User: The target is the phage gp6-like head-tail connector protein from Paracoccus: MIISLGEMRDDLRVTSDAEDAQILSYMQAAQSMIEGWIGRPVYRSIEDLPLVGAPDYDPYQIVADGAIVVALKKLVNSMYDEERGASGSTSEDAVPPASVRALLARYRVFYRLPVVPISGVL

The starting binder is a nanobody: QVQLVESGGGLVQAGGSLRLSCAASGFTVSKHLMAWFRRAPGKEREFVAYIDSGSGSTEYTDSVKGRFTISRDHAKNTVSLQMNSLRPEDTAVYYCAKFDPNGGDVSAYWGQGTRVTVSA

The two are predicted to dock like this:
């Protein structure tokens, strides 16, 4: 996860750990939505990035910055509030909310470049 | 079919060690966030540790940091919890959990649990 469960609890202002499993699920949903929207896997730190040649290596992989962290927190807060206040409501949006899309705009990859073979030309 | 089977619980004296194991079938453990939760008598289930999908980044609840280590074995498709320097307050039923990458229903995939009792 790009932030800790403890950080997410603090942002939600939750003082009990009774909801930790639900909050973890929301964090995973939020990260999946961000990654799907920008077309890139996102990691917490450079130490977490898969090495070239690893099965999960992606040439478009990135490390989260403050904008991505805020986007995740906004998504989790939305899911947390909906579950507690919304009667029968579920978000089926494949598209993040407008405020989240604004935070993520500069990271989006709309098409991927193929790996170009290196030619040994003199 | 997804199945999670915990093992390795038992009775241990304070200061001792136990290693819990979670055997997974029906999915690949490294592709999911895998976690250990515990429930002490008369208390709600609390988070203990997770190991993240892909990179294997870990997080621990404060009370177990430096004493517990979560790990996974891709070849055996298992998740383990090494518990050292055990204390009486660690007495609980320990549950392995698989989290859905898309979120939603957190109750979808829990093991049956394994009991750990730490005597003074």

Where does it sit?

Expert: All structures and binding outcomes here are computed predictions, not measurements. Numbering runs sequentially along each chain, without an antibody scheme.

The nanobody covers a target helix and the nearby N-terminus. Binder F37, F47, Y50 and F99 gather around target L24. CDR2 reaches target M1, L5 and D48, while CDR3 follows the helix toward target S32. This design is our first reference, the best so far.

User: For the first round, rate binder mutation D52A as positive, negative or null for predicted affinity.

Expert: Strongly negative, most likely. In CDR2, D52 hydrogen-bonds to the backbone of target M1. Alanine's side chain cannot do that, and the variant has no reliable placement, so this bond may be an anchor.

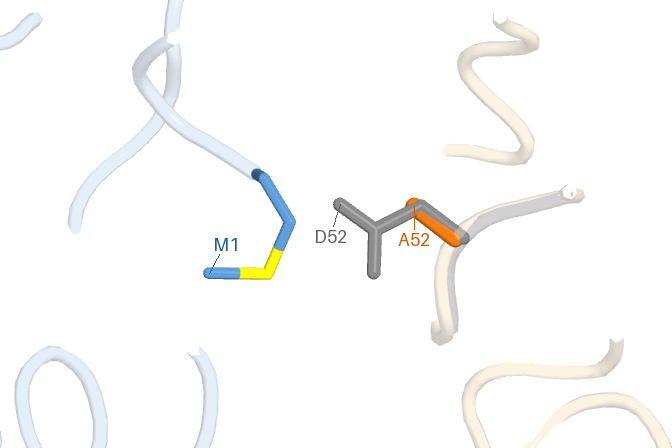
D52A beside target M1, overlaid on the reference pose, with the old side chain gray, the new one orange and the target blue. These views use one predicted model apiece and draw its polar contacts as dashes; a bond that most other predictions lack is treated as absent in the text.

User: Would you expect Y50F with S55K to loosen the binder's hold?

Expert: Yes, the predicted hold loosens greatly. In CDR2, Y50 rests against target M1 and L24, and S55 against target D48. The pair removes tyrosine's hydroxyl and adds a long, charged chain. The resulting pose is uncertain, and neither mutation can be blamed alone.

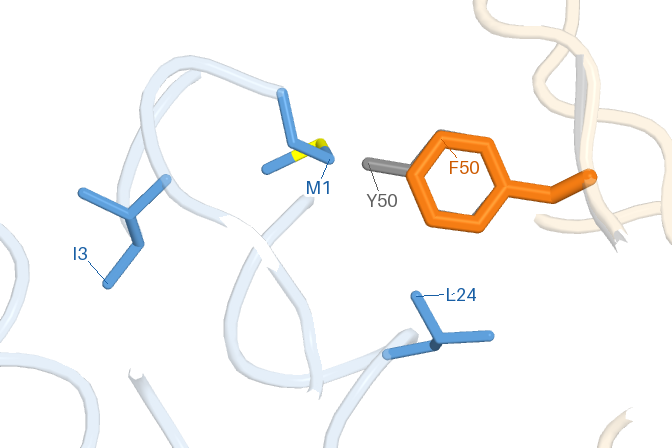
Y50F overlaid on the reference pose, with target M1, I3 and L24.

User: How would Y50V change engagement with the target?

Expert: It sharply weakens predicted engagement. No dependable pose emerges. Valine is hydrophobic, but probably too short to replace the ring spanning target M1 and L24.

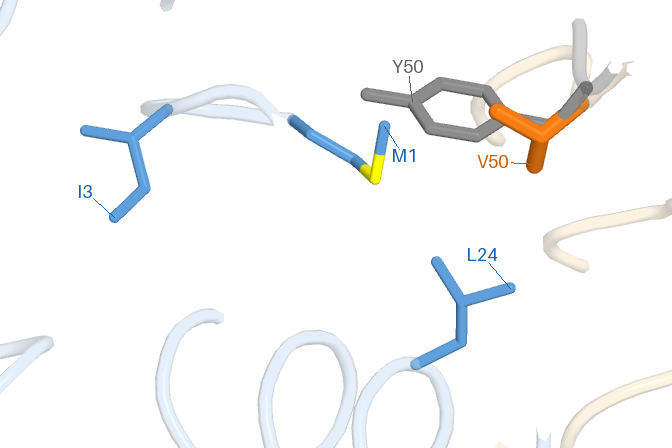
Y50V with target M1, I3 and L24.

User: How do you rate D52L with P101W?

Expert: Strongly negative, by prediction. Leucine cannot make D52's bond to target M1, and tryptophan adds bulk where CDR3's P101 only grazes target Q28, A29 and S32. Either could explain why the binder finds no clear placement.

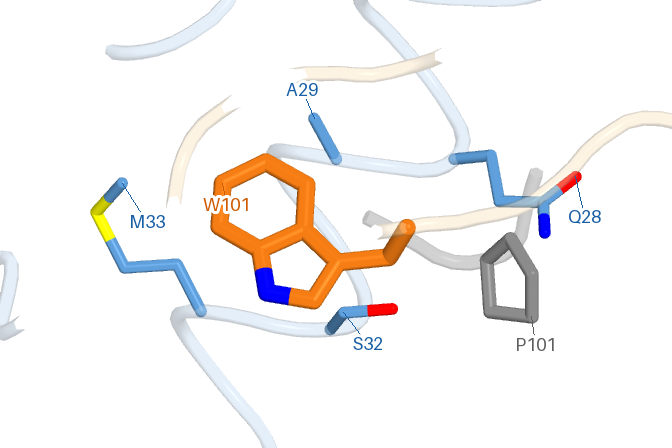
P101W with target Q28, A29, S32 and M33.

User: Would G54V loosen the hold?

Expert: Yes, a much looser hold is expected. G54 in CDR2 only brushes target D56, and the variant's pose is unresolved, so contacts explain little. The loop may need glycine's small size or backbone freedom.

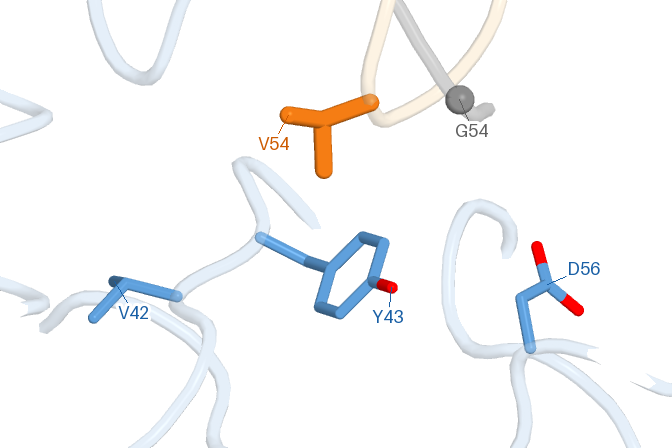
G54V with target V42, Y43 and D56.

User: What does G104T do to engagement?

Expert: It leaves predicted engagement about the same. Neither glycine nor threonine makes lasting target contact from this CDR3 position. The starting design remains the reference.

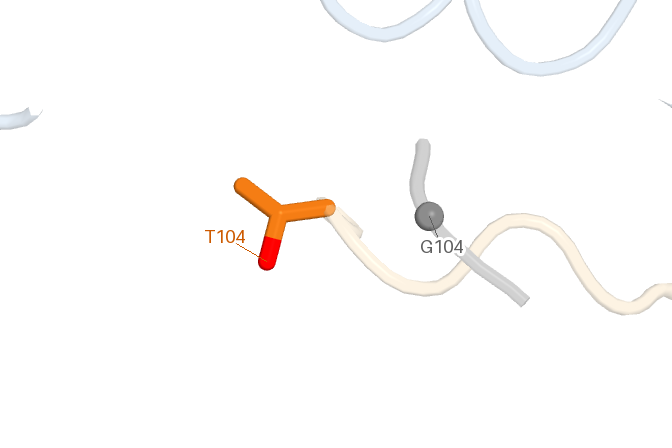
G104T, with no target residue near enough to draw.

User: Rate F99L with V106N.

Expert: Strongly negative for predicted affinity. In CDR3, F99 lies against target A21, L24 and S25, and V106 against target S25. Shrinking one and making the other polar plausibly erodes this packing, but the new pose is unreliable and their effects cannot be separated.

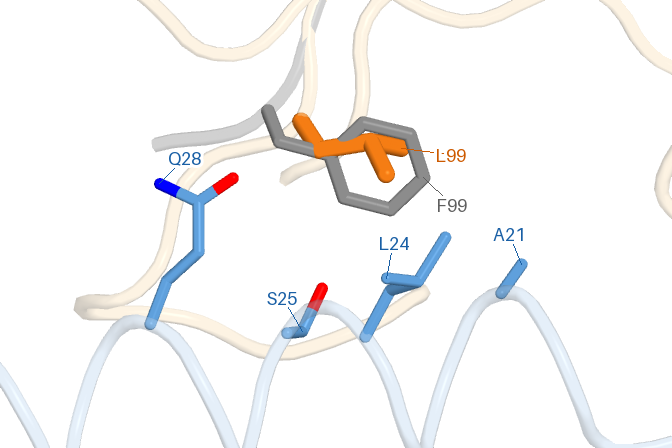
F99L overlaid on the reference pose, with target A21, L24, S25 and Q28.

User: Would you expect G103P to loosen the hold?

Expert: No, the modelled hold tightens. G103 in CDR3 skims target A29, and proline skims target S91 instead, which hardly explains the gain. Proline restricts the backbone and may steady the loop in a useful shape. This variant becomes the reference.

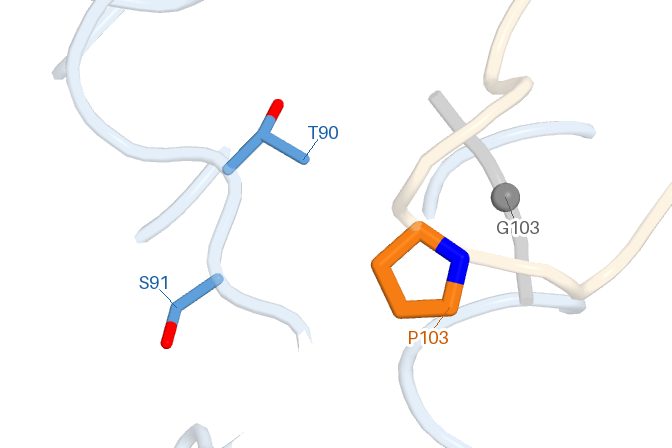
G103P with target T90 and S91, the earlier binder overlaid on the new pose.

User: How would L33D with D52W change engagement?

Expert: Computed engagement weakens greatly. L33 in CDR1 contacts target M1, L24 and Q28, a largely nonpolar setting where aspartate's charge would be costly to bury. Tryptophan meanwhile replaces the carboxylate that bonds to target M1. Both may hurt, though no trustworthy pose shows how.

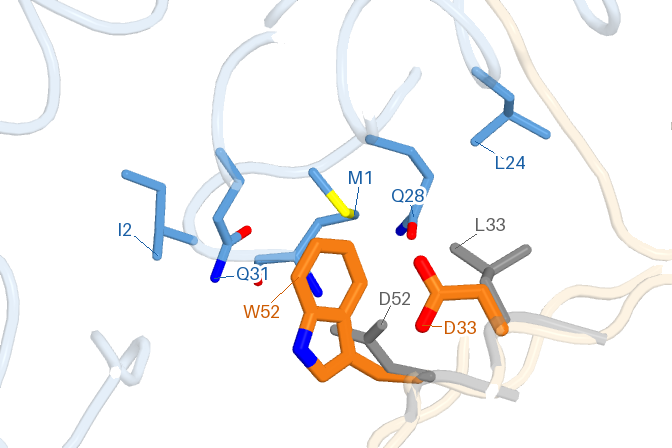
D52W and L33D overlaid on the reference pose, with target M1, I2, L24, Q28 and Q31.

User: Is G54K with P101L positive, negative or null?

Expert: Predicted to be strongly negative. In the reference, P101 leans on target Q28 and G54 sits at the edge of target D56. The variant cannot be placed with confidence. The G54V round makes losing glycine a suspect, but P101L may contribute.

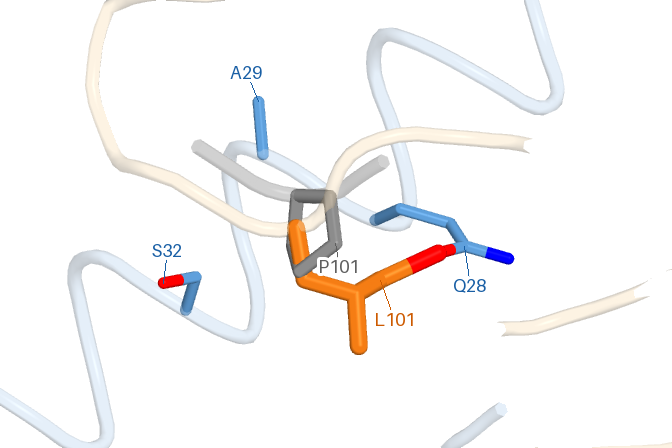
P101L with target Q28, A29 and S32.

User: Would D100S with P101T loosen the hold?

Expert: No, it is expected to tighten. In CDR3, D100 has no regular target partner, whereas S100 lightly touches target Q28 and S32. Position 101 trades packing on target Q28 for a hydrogen bond from its backbone to target S32. Unlike proline, threonine has a backbone NH to donate, which may help.

Binder G104 also gains a backbone-to-backbone bond with target A29. Binder F99 picks up target Q28 and leaves A21, while binder L33 loses target Q28. The loop seems to resettle, though neither mutation earns sole credit. Both join G103P in the reference.

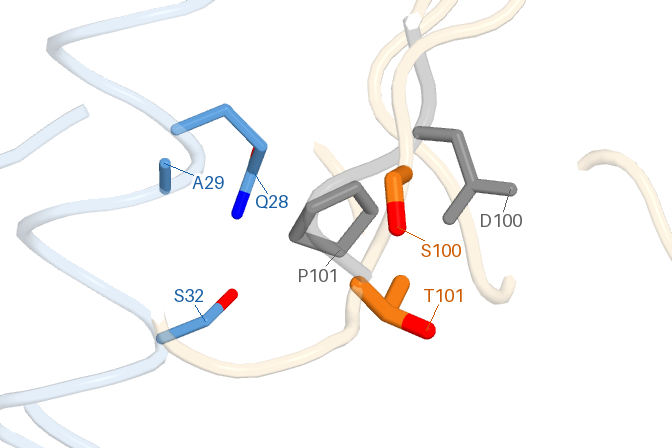
P101T and D100S with target Q28, A29 and S32.

User: How would P103F change engagement?

Expert: It weakens predicted engagement by a wide margin. P103 now nestles against target S32 and M33, whereas phenylalanine meets target M33 and A94. Binder F99 regains target A21, but the bond from binder G104 to target A29 disappears. Loop shape may matter more here than hydrophobic bulk.

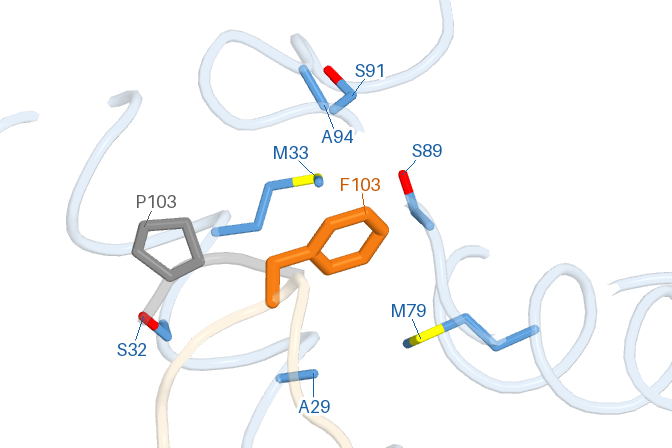
P103F with target residues including A29, S32, M33 and A94.

User: Rate S57R with P103M.

Expert: Negative, the prediction says. In CDR2, S57 hydrogen-bonds to target D48. Arginine forms a salt bridge there and a hydrogen bond to target S45, but presses against the like-charged target R44.

Methionine exchanges proline's contacts with target S32 and M33 for A29, M33 and M79. Binder F99 regains target A21, but binder Y50 loses its packing on target M1, and binder E59 its packing on target L5. Binder G104's backbone bond goes too, as with P103F, suggesting that proline supports it. Arginine's own effect remains unclear.

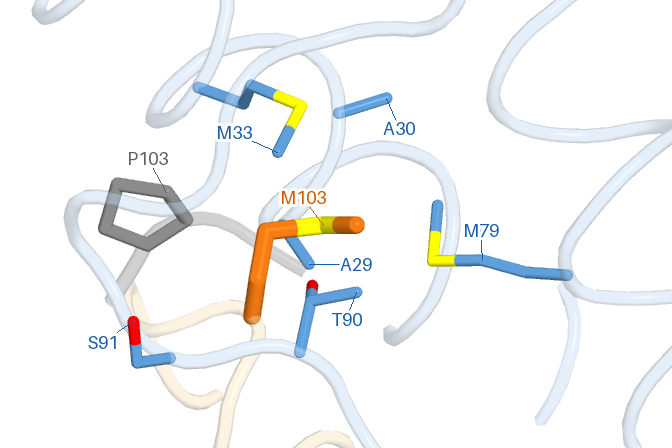
P103M with target residues including A29, M33 and M79, the earlier binder overlaid on the new pose.

User: Would you expect N102L with A108I to loosen the hold?

Expert: No, the predicted hold tightens. In CDR3, N102 grazes target S32, and leucine only grazes target A29 and S32. A108 has no consistent contact, but the larger isoleucine reaches target A21 and S25. That packing may outweigh a lost hydrogen bond from binder V106's backbone to target S25, although the mutations are not tested separately. Both enter the reference.

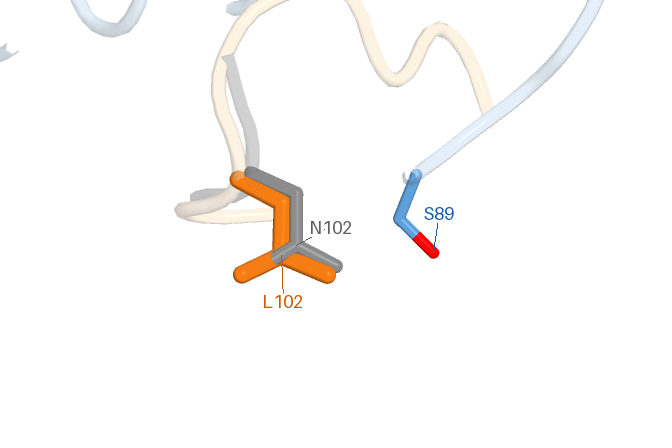
N102L with target S89.

User: How would G54R with E59Q change engagement?

Expert: It weakens modelled engagement. Where G54 just brushes target D56, arginine makes a salt bridge with target E35, bonds to the backbone of V42 and rests on Y43. Also in CDR2, glutamine keeps E59's contact with target S4 and its bond to the L5 backbone, but loses the packing on L5. Binder L33 regains target Q28.

With so much gained, contacts do not readily explain the decline. Losing glycine's freedom or glutamate's charge might.

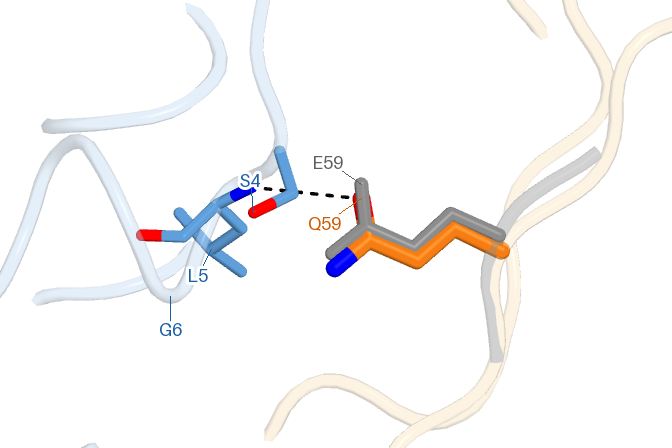
E59Q with target S4, L5 and G6.

User: Which design ranks best overall?

Expert: The one carrying D100S, P101T, N102L, G103P and A108I, all in CDR3. It ranks far above the start in predicted binding, and its interface is modelled with confidence.

Its sequence is: QVQLVESGGGLVQAGGSLRLSCAASGFTVSKHLMAWFRRAPGKEREFVAYIDSGSGSTEYTDSVKGRFTISRDHAKNTVSLQMNSLRPEDTAVYYCAKFSTLPGDVSIYWGQGTRVTVSA

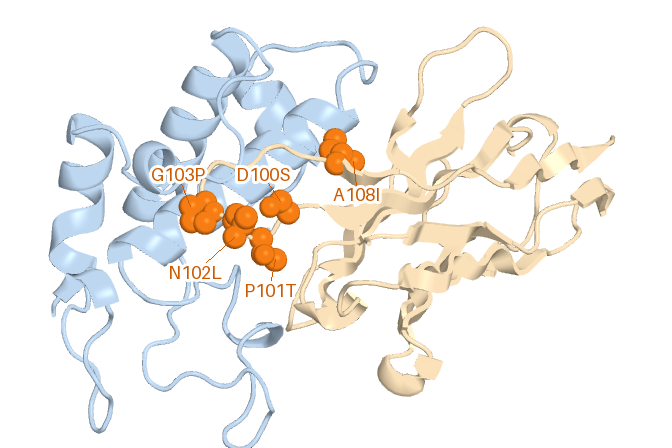
The whole final complex, with the target pale blue, the binder pale orange and side chains that differ from the start as orange spheres.

User: What does this target want from a binder?

Expert: The predictions favor a hydrophobic, largely aromatic face over target M1, L5, A21, L24 and S25, supplied by binder L33, F37, F47, Y50, F99, I108 and W110. Polar side chains border it: binder D52 and E59 bond to the target's N-terminal backbone, and binder S57 to target D48.

In CDR3, they favor proline at 103 against target S32 and M33, with the backbones of binder T101 and G104 bonding to target S32 and A29, respectively. Binder S100 with T101, and L102 with I108, are supported only as pairs.

Single mutations argue against alanine at binder 52, valine at 50 or 54, and phenylalanine at 103. Paired ones suggest, less firmly, avoiding charge at 33, a smaller side chain at 99 or a polar one at 106. Every variant that replaces G54 ranks lower, even one that adds contacts, so the predictions favor keeping that glycine.